Engineer: The target is a DUF6968 domain-containing protein from Nocardia: MTSIDLNDYGEFGDPIATRELISGETGGPVVVDIGAPRPHPAGWVCPYRITGIGSEPITRGVPGVDSMQALQDAVLIVGDVLASTGHPVTFHGGEPGLRRLSDR

The starting nanobody, numbered sequentially, is: QVQLVESGGGLVQAGGSLRLSCAASGRIPSIYRMGWFRQAPGKEREFVAVVRWAGGSTDYAHSVKGRFTISRDNAKNTVYLQMNSLKPEDTAVYYCAVILLDEDFRFTLYWGQGTQVTVSS

The two are predicted to dock like this:
């Protein structure tokens, strides 16, 4: 049985999209970066990175059958990840504005 | 540990049908997607069909649309591939693949061992 960790996507590279949030705990920035989707044995992988929660960035790869699907799912997963941390964040004083994969 | 068990391959004449199945067992956190890839001799492994576990939506490679149907049995962690109107070009080793999503939002892909499908003219 062969397994592949989707976090093994290589270099994050320059982000293609960014959302800057404010931590409700520190008042400092919480930055969500979406990396460029790239080819992967399962099709495509889109990395994301969240900085400003804890001492180290959260970064993971999200799979898709094409680059569009990987990108779409990466944006949704970020919403779930932020919610799962329990870390309060705001976007321009309001909700972070990120849908969640769990919303379906 | 995750185990994938594929079955249903074999030899069939052009125009015929086969049904593949693949069951995932062991410690299964959450199935994100499950589906099929194939690899013909001298070619790269290519996408065939996938079902998203949440909601059950499906996607297909253009070359198999209208001829192949993927379906699932949630209770058995199993996917099926109904292959109709088979052509010699469909000859390949068919691999089951599952993408799992754990509690930390990490994705892991597992491959099956593959099952041979041979379509004679």
């Amino acid at each position: 049985m062969t397994s592949i960790d989707l976090n093994d996507y290589g270099e994050f590279g320059d982000p293609i999209a960014t959302r800057e949030l404010i931590s409700g705990e520190t008042g400092g920035p919480v930055v969500v970066d979406i990396g460029a989707p790239r080819p992967h044995p399962a099709g495509w992988v889109c990395p994301y990175r969240i900085t400003g929660i804890g001492s180290e960035p959260i970064t993971r790869g999200v799979p898709g059958v094409d680059s569009m699907q990987a990108l779409q799912d990466a944006v949704l997963i970020v919403g779930d990840v932020l919610a799962s941390t329990g870390h309060p964040v705001t976007f321009h004083g309001g909700e972070p504005g990120l849908r969640r994969l769990s919303d379906r | 540990q995750v185990q994938l068990v594929e079955s249903g391959g074999g030899l069939v004449q052009a125009g015929g049908s086969l049904r593949l199945s693949c069951a995932a067992s062991g410690r299964i956190p959450s199935i994100y997607r499950m589906g099929w890839f194939r690899q013909a001799p001298g070619k790269e492994r290519e996408f065939v069909a996938v079902v998203r576990w949440a909601g059950g939506s499906t996607d297909y490679a253009h070359s198999v649309k209208g001829r192949f149907t993927i379906s699932r049995d949630n209770a058995k962690n199993t996917v099926y591939l109904q292959m109709n109107s088979l052509k010699p070009e469909d000859t390949a080793v068919y691999y089951c693949a599952v993408i799992l999503l754990d509690e930390d939002f990490r994705f892991t892909l597992y491959w099956g061992q593959g099952t041979q499908v041979t379509v004679s003219s």

Analyst: All structures and binding effects here are computed estimates that no experiment has tested.

Engineer: The first step is Asp59Thr, in the binder's CDR2. What does it do?

Analyst: Asp59 only grazes the target's Val65 and Gln69. Computed binding holds level, so the start remains the working design. Threonine just brushes Gln69, probably too lightly to matter.

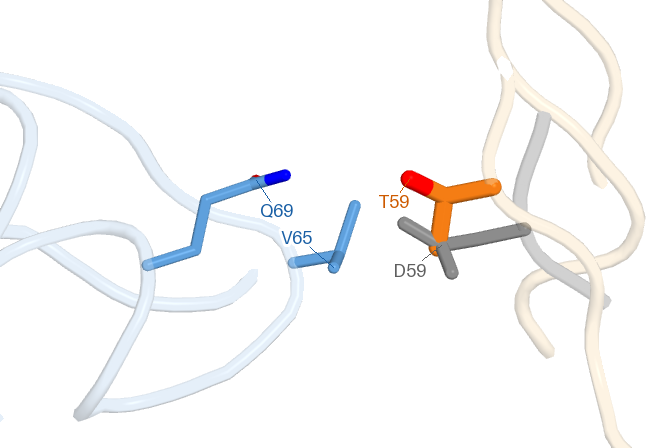
Asp59Thr near Val65 and Gln69, with the old side chain gray, the new one orange and target residues blue. The close-ups each come from a single predicted structure, whose polar contacts are dashed; the text follows the consensus of the predictions, so the two can differ.

Engineer: What about Phe107Asn, in CDR3?

Analyst: Phe107 pairs its backbone with the target's Leu6 and rests against Leu6, Val62, Pro63 and Ile77. The substitution is predicted to destabilize the complex severely and is dropped. No reliable binding pose emerges, likely because a small polar amide cannot cover this hydrophobic patch.

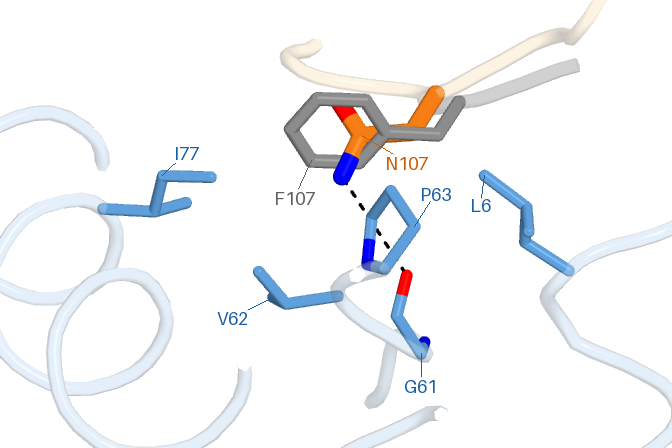
Phe107Asn with the target's Leu6, Val62, Pro63 and Ile77.

Engineer: And Phe107Tyr together with Arg33Ile in CDR1?

Analyst: Phe107 occupies that patch, while Arg33 hydrogen-bonds to the target's Gln69. Predicted stability barely moves, and neither is kept. Tyrosine retains the backbone pairing and the packing, except against Ile77; isoleucine hardly reaches Gln69. A similar ring seems tolerated, though the two effects could offset each other.

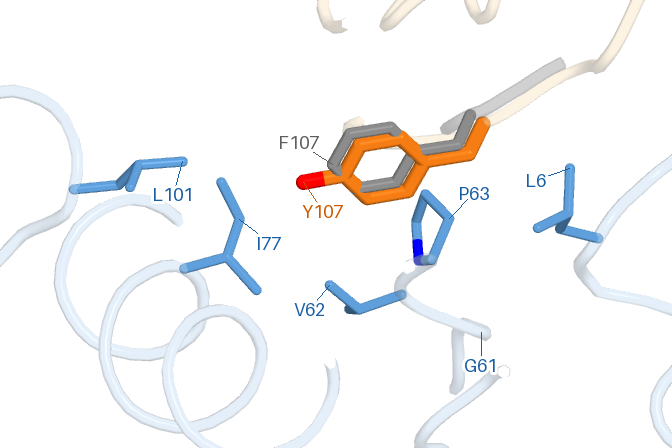
Phe107Tyr with the target's Leu6, Val62, Pro63 and Ile77.

Engineer: How does Phe105Trp fare in CDR3?

Analyst: Phe105 lies on the target's helical residues Ile77, Asp80, Val81 and Ser84. Computed binding goes up, and Trp105 enters the working design. It still packs against Ile77, Asp80 and Val81 and adds a hydrogen bond to Ser84. A broad ring with an NH donor plausibly suits this partly polar surface.

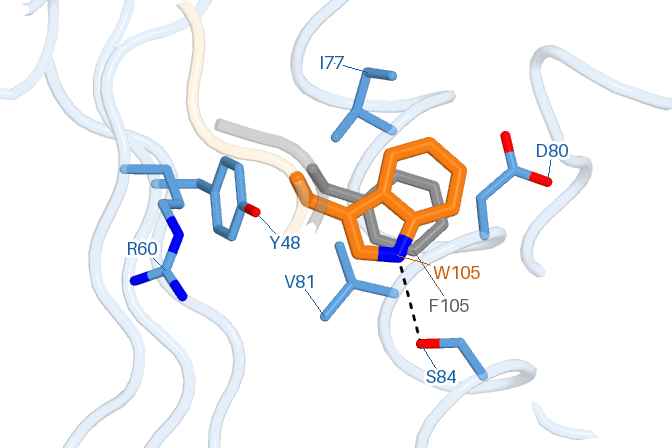
Phe105Trp beside the target's Ile77, Asp80, Val81 and Ser84.

Engineer: What happens with Arg33Lys?

Analyst: In the working design, Arg33 packs against and hydrogen-bonds to the target's Gln69, and forms a salt bridge with Asp73. The predicted complex is about as stable, so arginine stays. Lysine preserves both polar interactions, as its positive charge would suggest.

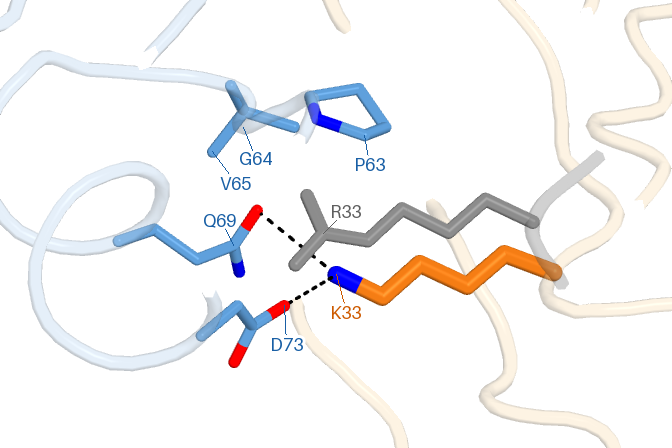
Arg33Lys near the target's Gln69 and Asp73.

Engineer: Suppose CDR3 takes both Asp104Phe and Arg106Gln.

Analyst: Asp104 makes a backbone hydrogen bond to the target's Arg60, and Arg106 leans on Arg60 despite their like charges. The pair is predicted to destabilize the complex and is set aside. Gln106 still packs there, but Phe104 loses the bond. Elsewhere, the binder's Tyr32 shifts from Pro63 to Asp73, and its Trp105 leaves Val81. The lost bond or these rearrangements may be responsible; neither substitution can be singled out.

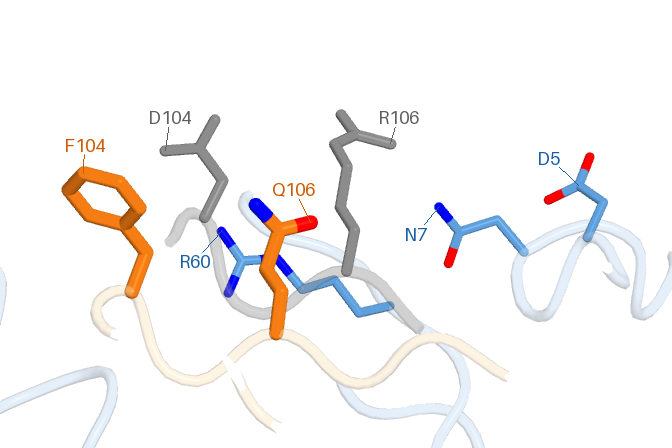
Asp104Phe and Arg106Gln with the target's Asp5, Asn7 and Arg60.

Engineer: And Arg106Phe alone?

Analyst: This replaces the positive side chain lying against the target's Arg60. Computed binding goes down, so Arg106 remains. Phenylalanine packs against Asn7 and Arg60, while a hydrogen bond from the binder's Asp59 to Gln69 disappears. The local contacts don't explain the decline, though arginine's charge may suit the target's nearby Asp5.

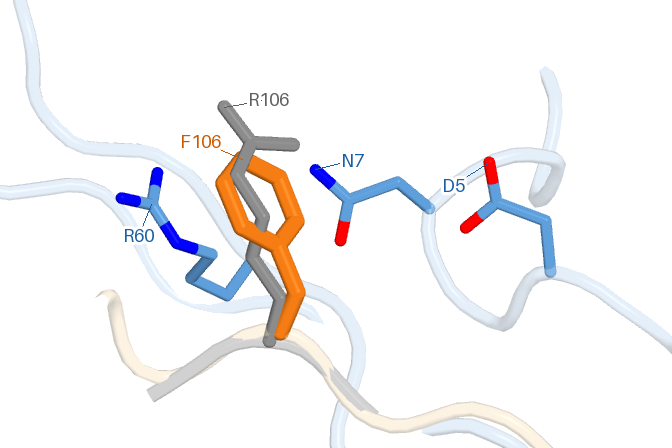
Arg106Phe with the target's Asp5, Asn7 and Arg60.

Engineer: What does Arg33Leu do?

Analyst: Arg33 engages the target's Gln69 and Asp73. Predicted stability is essentially unchanged, and so is the working design. Leucine makes no lasting contact, which suggests arginine's polar bonds bring little net benefit, perhaps because they only replace bonds to water.

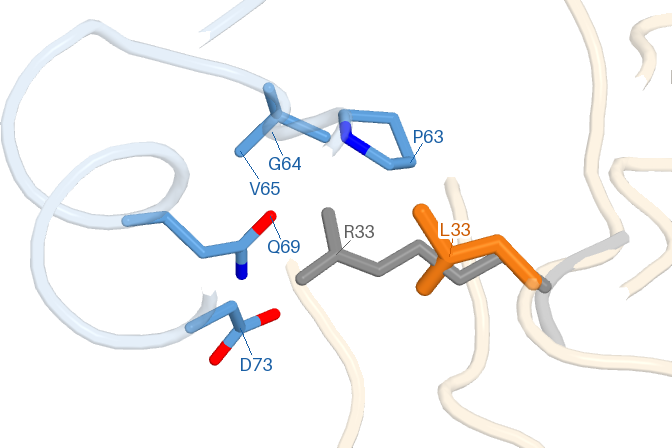
Arg33Leu near the target's Gln69 and Asp73.

Engineer: How about Arg52Gln, in CDR2?

Analyst: Arg52 forms a salt bridge with the target's Asp73, close to the target's like-charged Arg104. Here computed binding goes down, and arginine is retained. Glutamine has no persistent contact, and the binder's Tyr32–Pro63 packing and Asp59–Gln69 hydrogen bond are also lost. This salt bridge seems to help seat the binder.

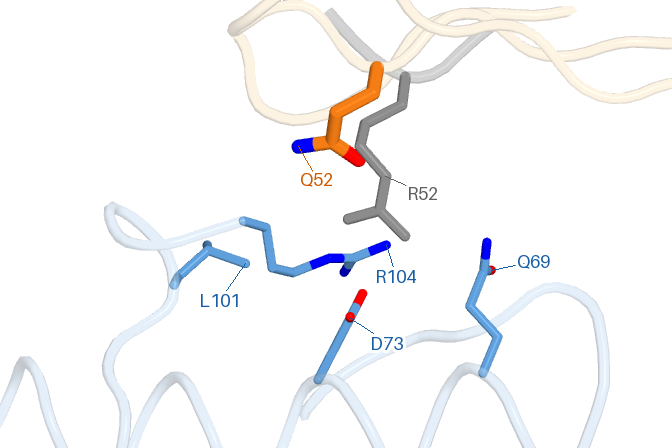
Arg52Gln with the target's Asp73 and Arg104.

Engineer: What follows from Tyr110Ile, in CDR3?

Analyst: Tyr110 rests on the target's Met1 and Ser3. Computed binding stays about the same, so the substitution isn't adopted. Isoleucine covers the same residues, and the binder's Arg106 gains a salt bridge to Asp5. An aromatic ring appears unnecessary here.

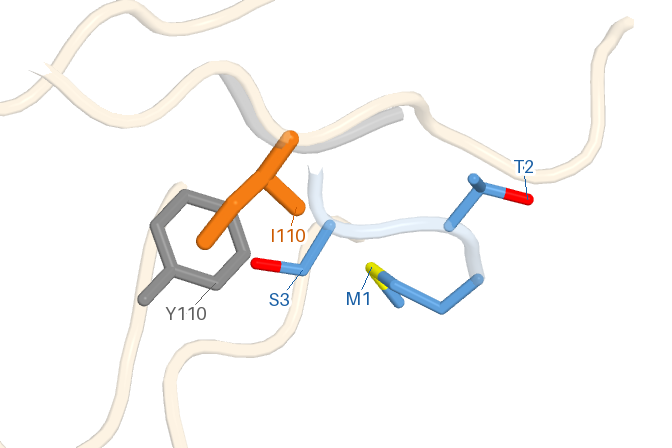
Tyr110Ile along the target's Met1, Thr2 and Ser3.

Engineer: And Ile99Tyr, also in CDR3?

Analyst: Ile99 packs against the target's Pro63. The substitution is predicted to stabilize the complex and joins Trp105 in the working design. Tyrosine keeps that contact and hydrogen-bonds to the backbone of Ala42, while the binder's Trp111 gains packing against Ile4. Its length and hydroxyl probably let it bridge two parts of the target.

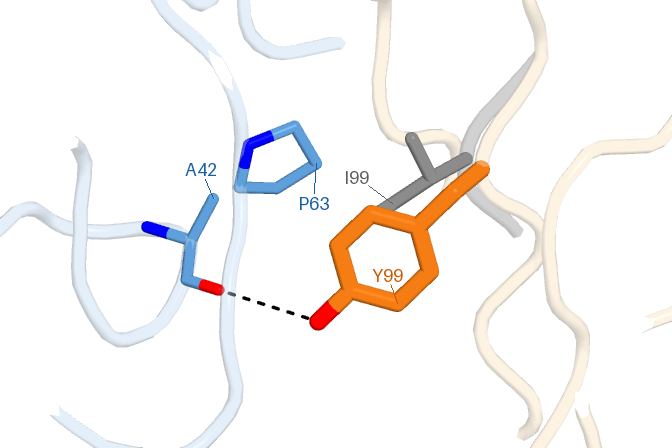
Ile99Tyr with the target's Ala42 and Pro63.

Engineer: What about Leu101Gly in the binder's CDR3?

Analyst: That leucine only skims the target's Ile77. There is no appreciable change in computed binding, and leucine stays. Glycine makes no consistent contact, and the binder's Trp105 loses its packing and hydrogen bond with Ser84. So that bond may not be all that favors tryptophan.

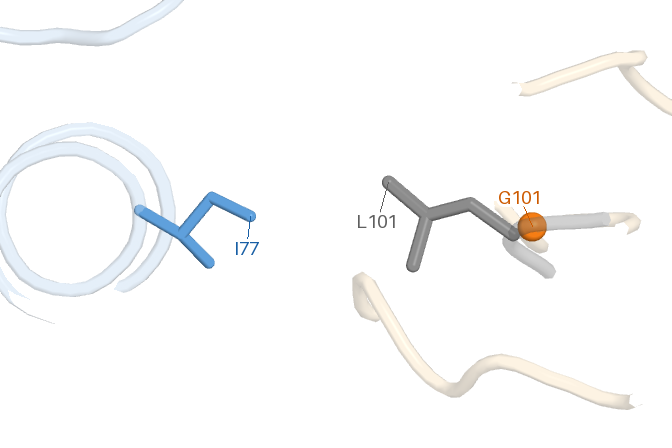
Leu101Gly near the target's Ile77.

Engineer: Does Asp104Gly change anything?

Analyst: The binder's Asp104 has its backbone hydrogen bond to the target's Arg60. Predicted stability holds steady, and aspartate is left in place. Glycine makes the same bond, so the main chain apparently matters more than the acidic side chain.

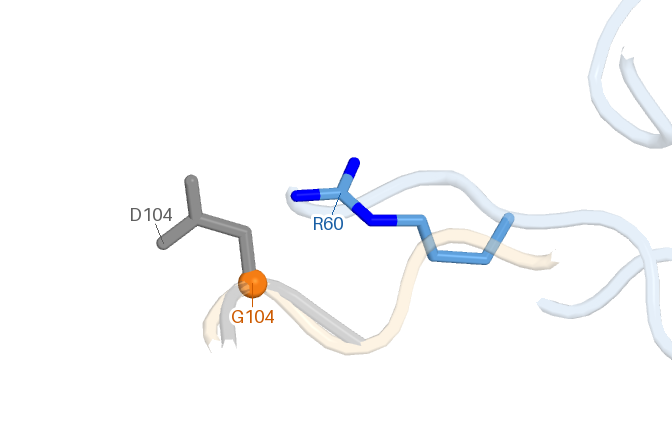
Asp104Gly beside the target's Arg60.

Engineer: What is the effect of Tyr99Val?

Analyst: Tyr99 spans the target's Pro63 and the Ala42 backbone. Computed binding goes down sharply, so tyrosine stays. Valine scarcely meets Pro63 and has no hydroxyl for Ala42. It is shorter even than the original isoleucine, which supports the idea that reach matters.

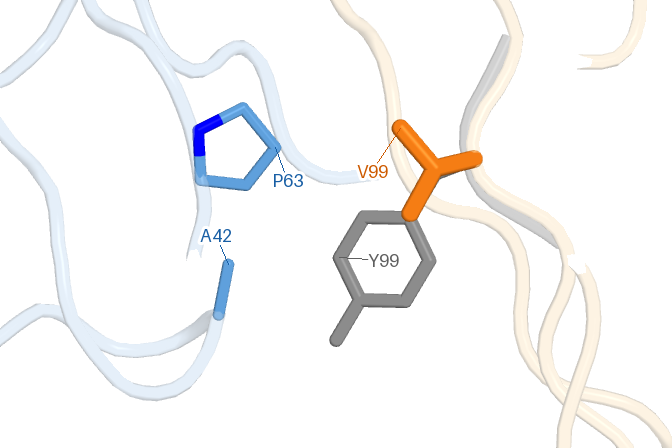
Tyr99Val with the target's Ala42 and Pro63.

Engineer: And Phe107Trp?

Analyst: Phe107 sits among the target's Leu6, Val62, Pro63 and Ile77, backbone-paired with Leu6. This is predicted to destabilize the complex greatly and is discarded. Tryptophan shows all the same contacts, so they don't explain it; the larger ring may strain a snug site.

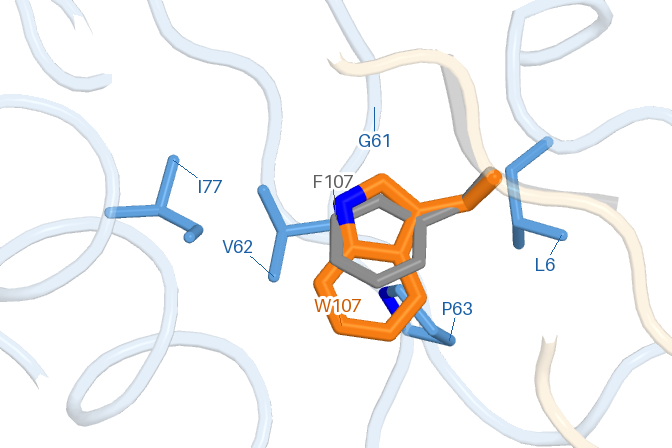
Phe107Trp with the target's Leu6, Val62, Pro63 and Ile77.

Engineer: What do Arg33Phe and Tyr110Leu do together?

Analyst: Arg33 now hydrogen-bonds to the target's Pro63 backbone and forms a salt bridge with Asp73, while Tyr110 rests on Ser3. Computed binding goes up, and both enter the working design. Phe33 packs against Gln69, and Leu110 covers Met1 and Ser3. Better nonpolar packing may be the reason, but neither substitution appears alone, so the credit can't be divided.

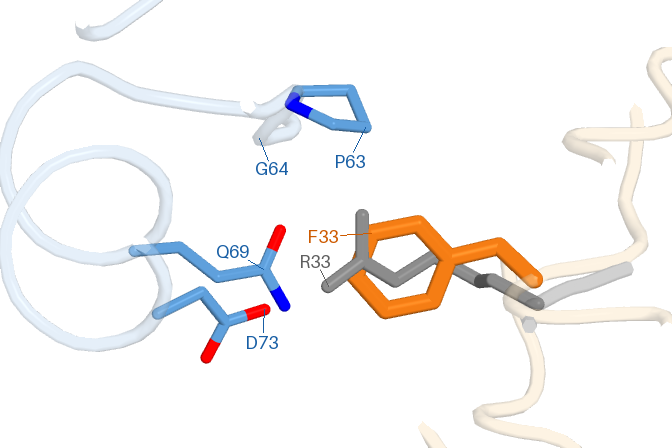
Arg33Phe with the target's Pro63, Gly64, Gln69 and Asp73.

Engineer: Which design is best overall?

Analyst: The one carrying Arg33Phe, Ile99Tyr, Phe105Trp and Tyr110Leu. Its modeled interface is confident, and its predicted binding is far stronger than the start's: QVQLVESGGGLVQAGGSLRLSCAASGRIPSIYFMGWFRQAPGKEREFVAVVRWAGGSTDYAHSVKGRFTISRDNAKNTVYLQMNSLKPEDTAVYYCAVYLLDEDWRFTLLWGQGTQVTVSS

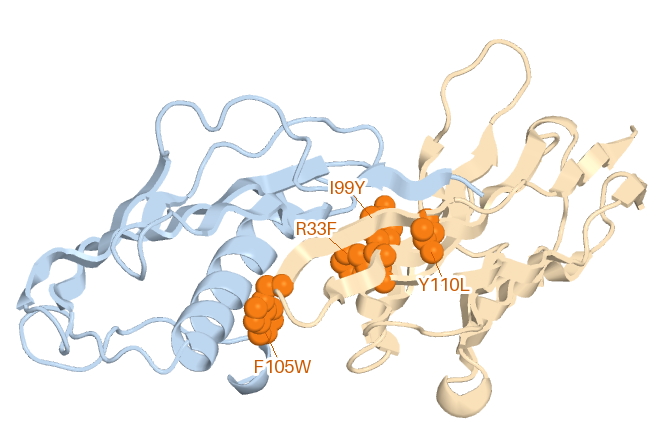
The final complex, with the target pale blue, the binder pale orange and side chains differing from the start as orange spheres.

Engineer: What does this target want from a binder?

Analyst: The predictions favor a CDR3 that pairs its backbone with the target's N-terminal stretch, through Phe107, Leu109 and the adjoining framework Trp111, and presents well-matched rings. Binder position 107 needs a phenylalanine-sized ring for the hydrophobic patch, 105 prefers tryptophan against the helix, and 99 prefers tyrosine between Pro63 and Ala42.

They also favor keeping the binder's Arg52 opposite Asp73 and its Arg106 beside Arg60. Binder positions 33, 59, 101 and 110 are more forgiving, with Phe33 and Leu110 favored as a pair, and 104 accepts glycine with its backbone bond intact. Avoid asparagine or tryptophan at 107, a short side chain at 99, and neutral replacements such as Gln52 or Phe106.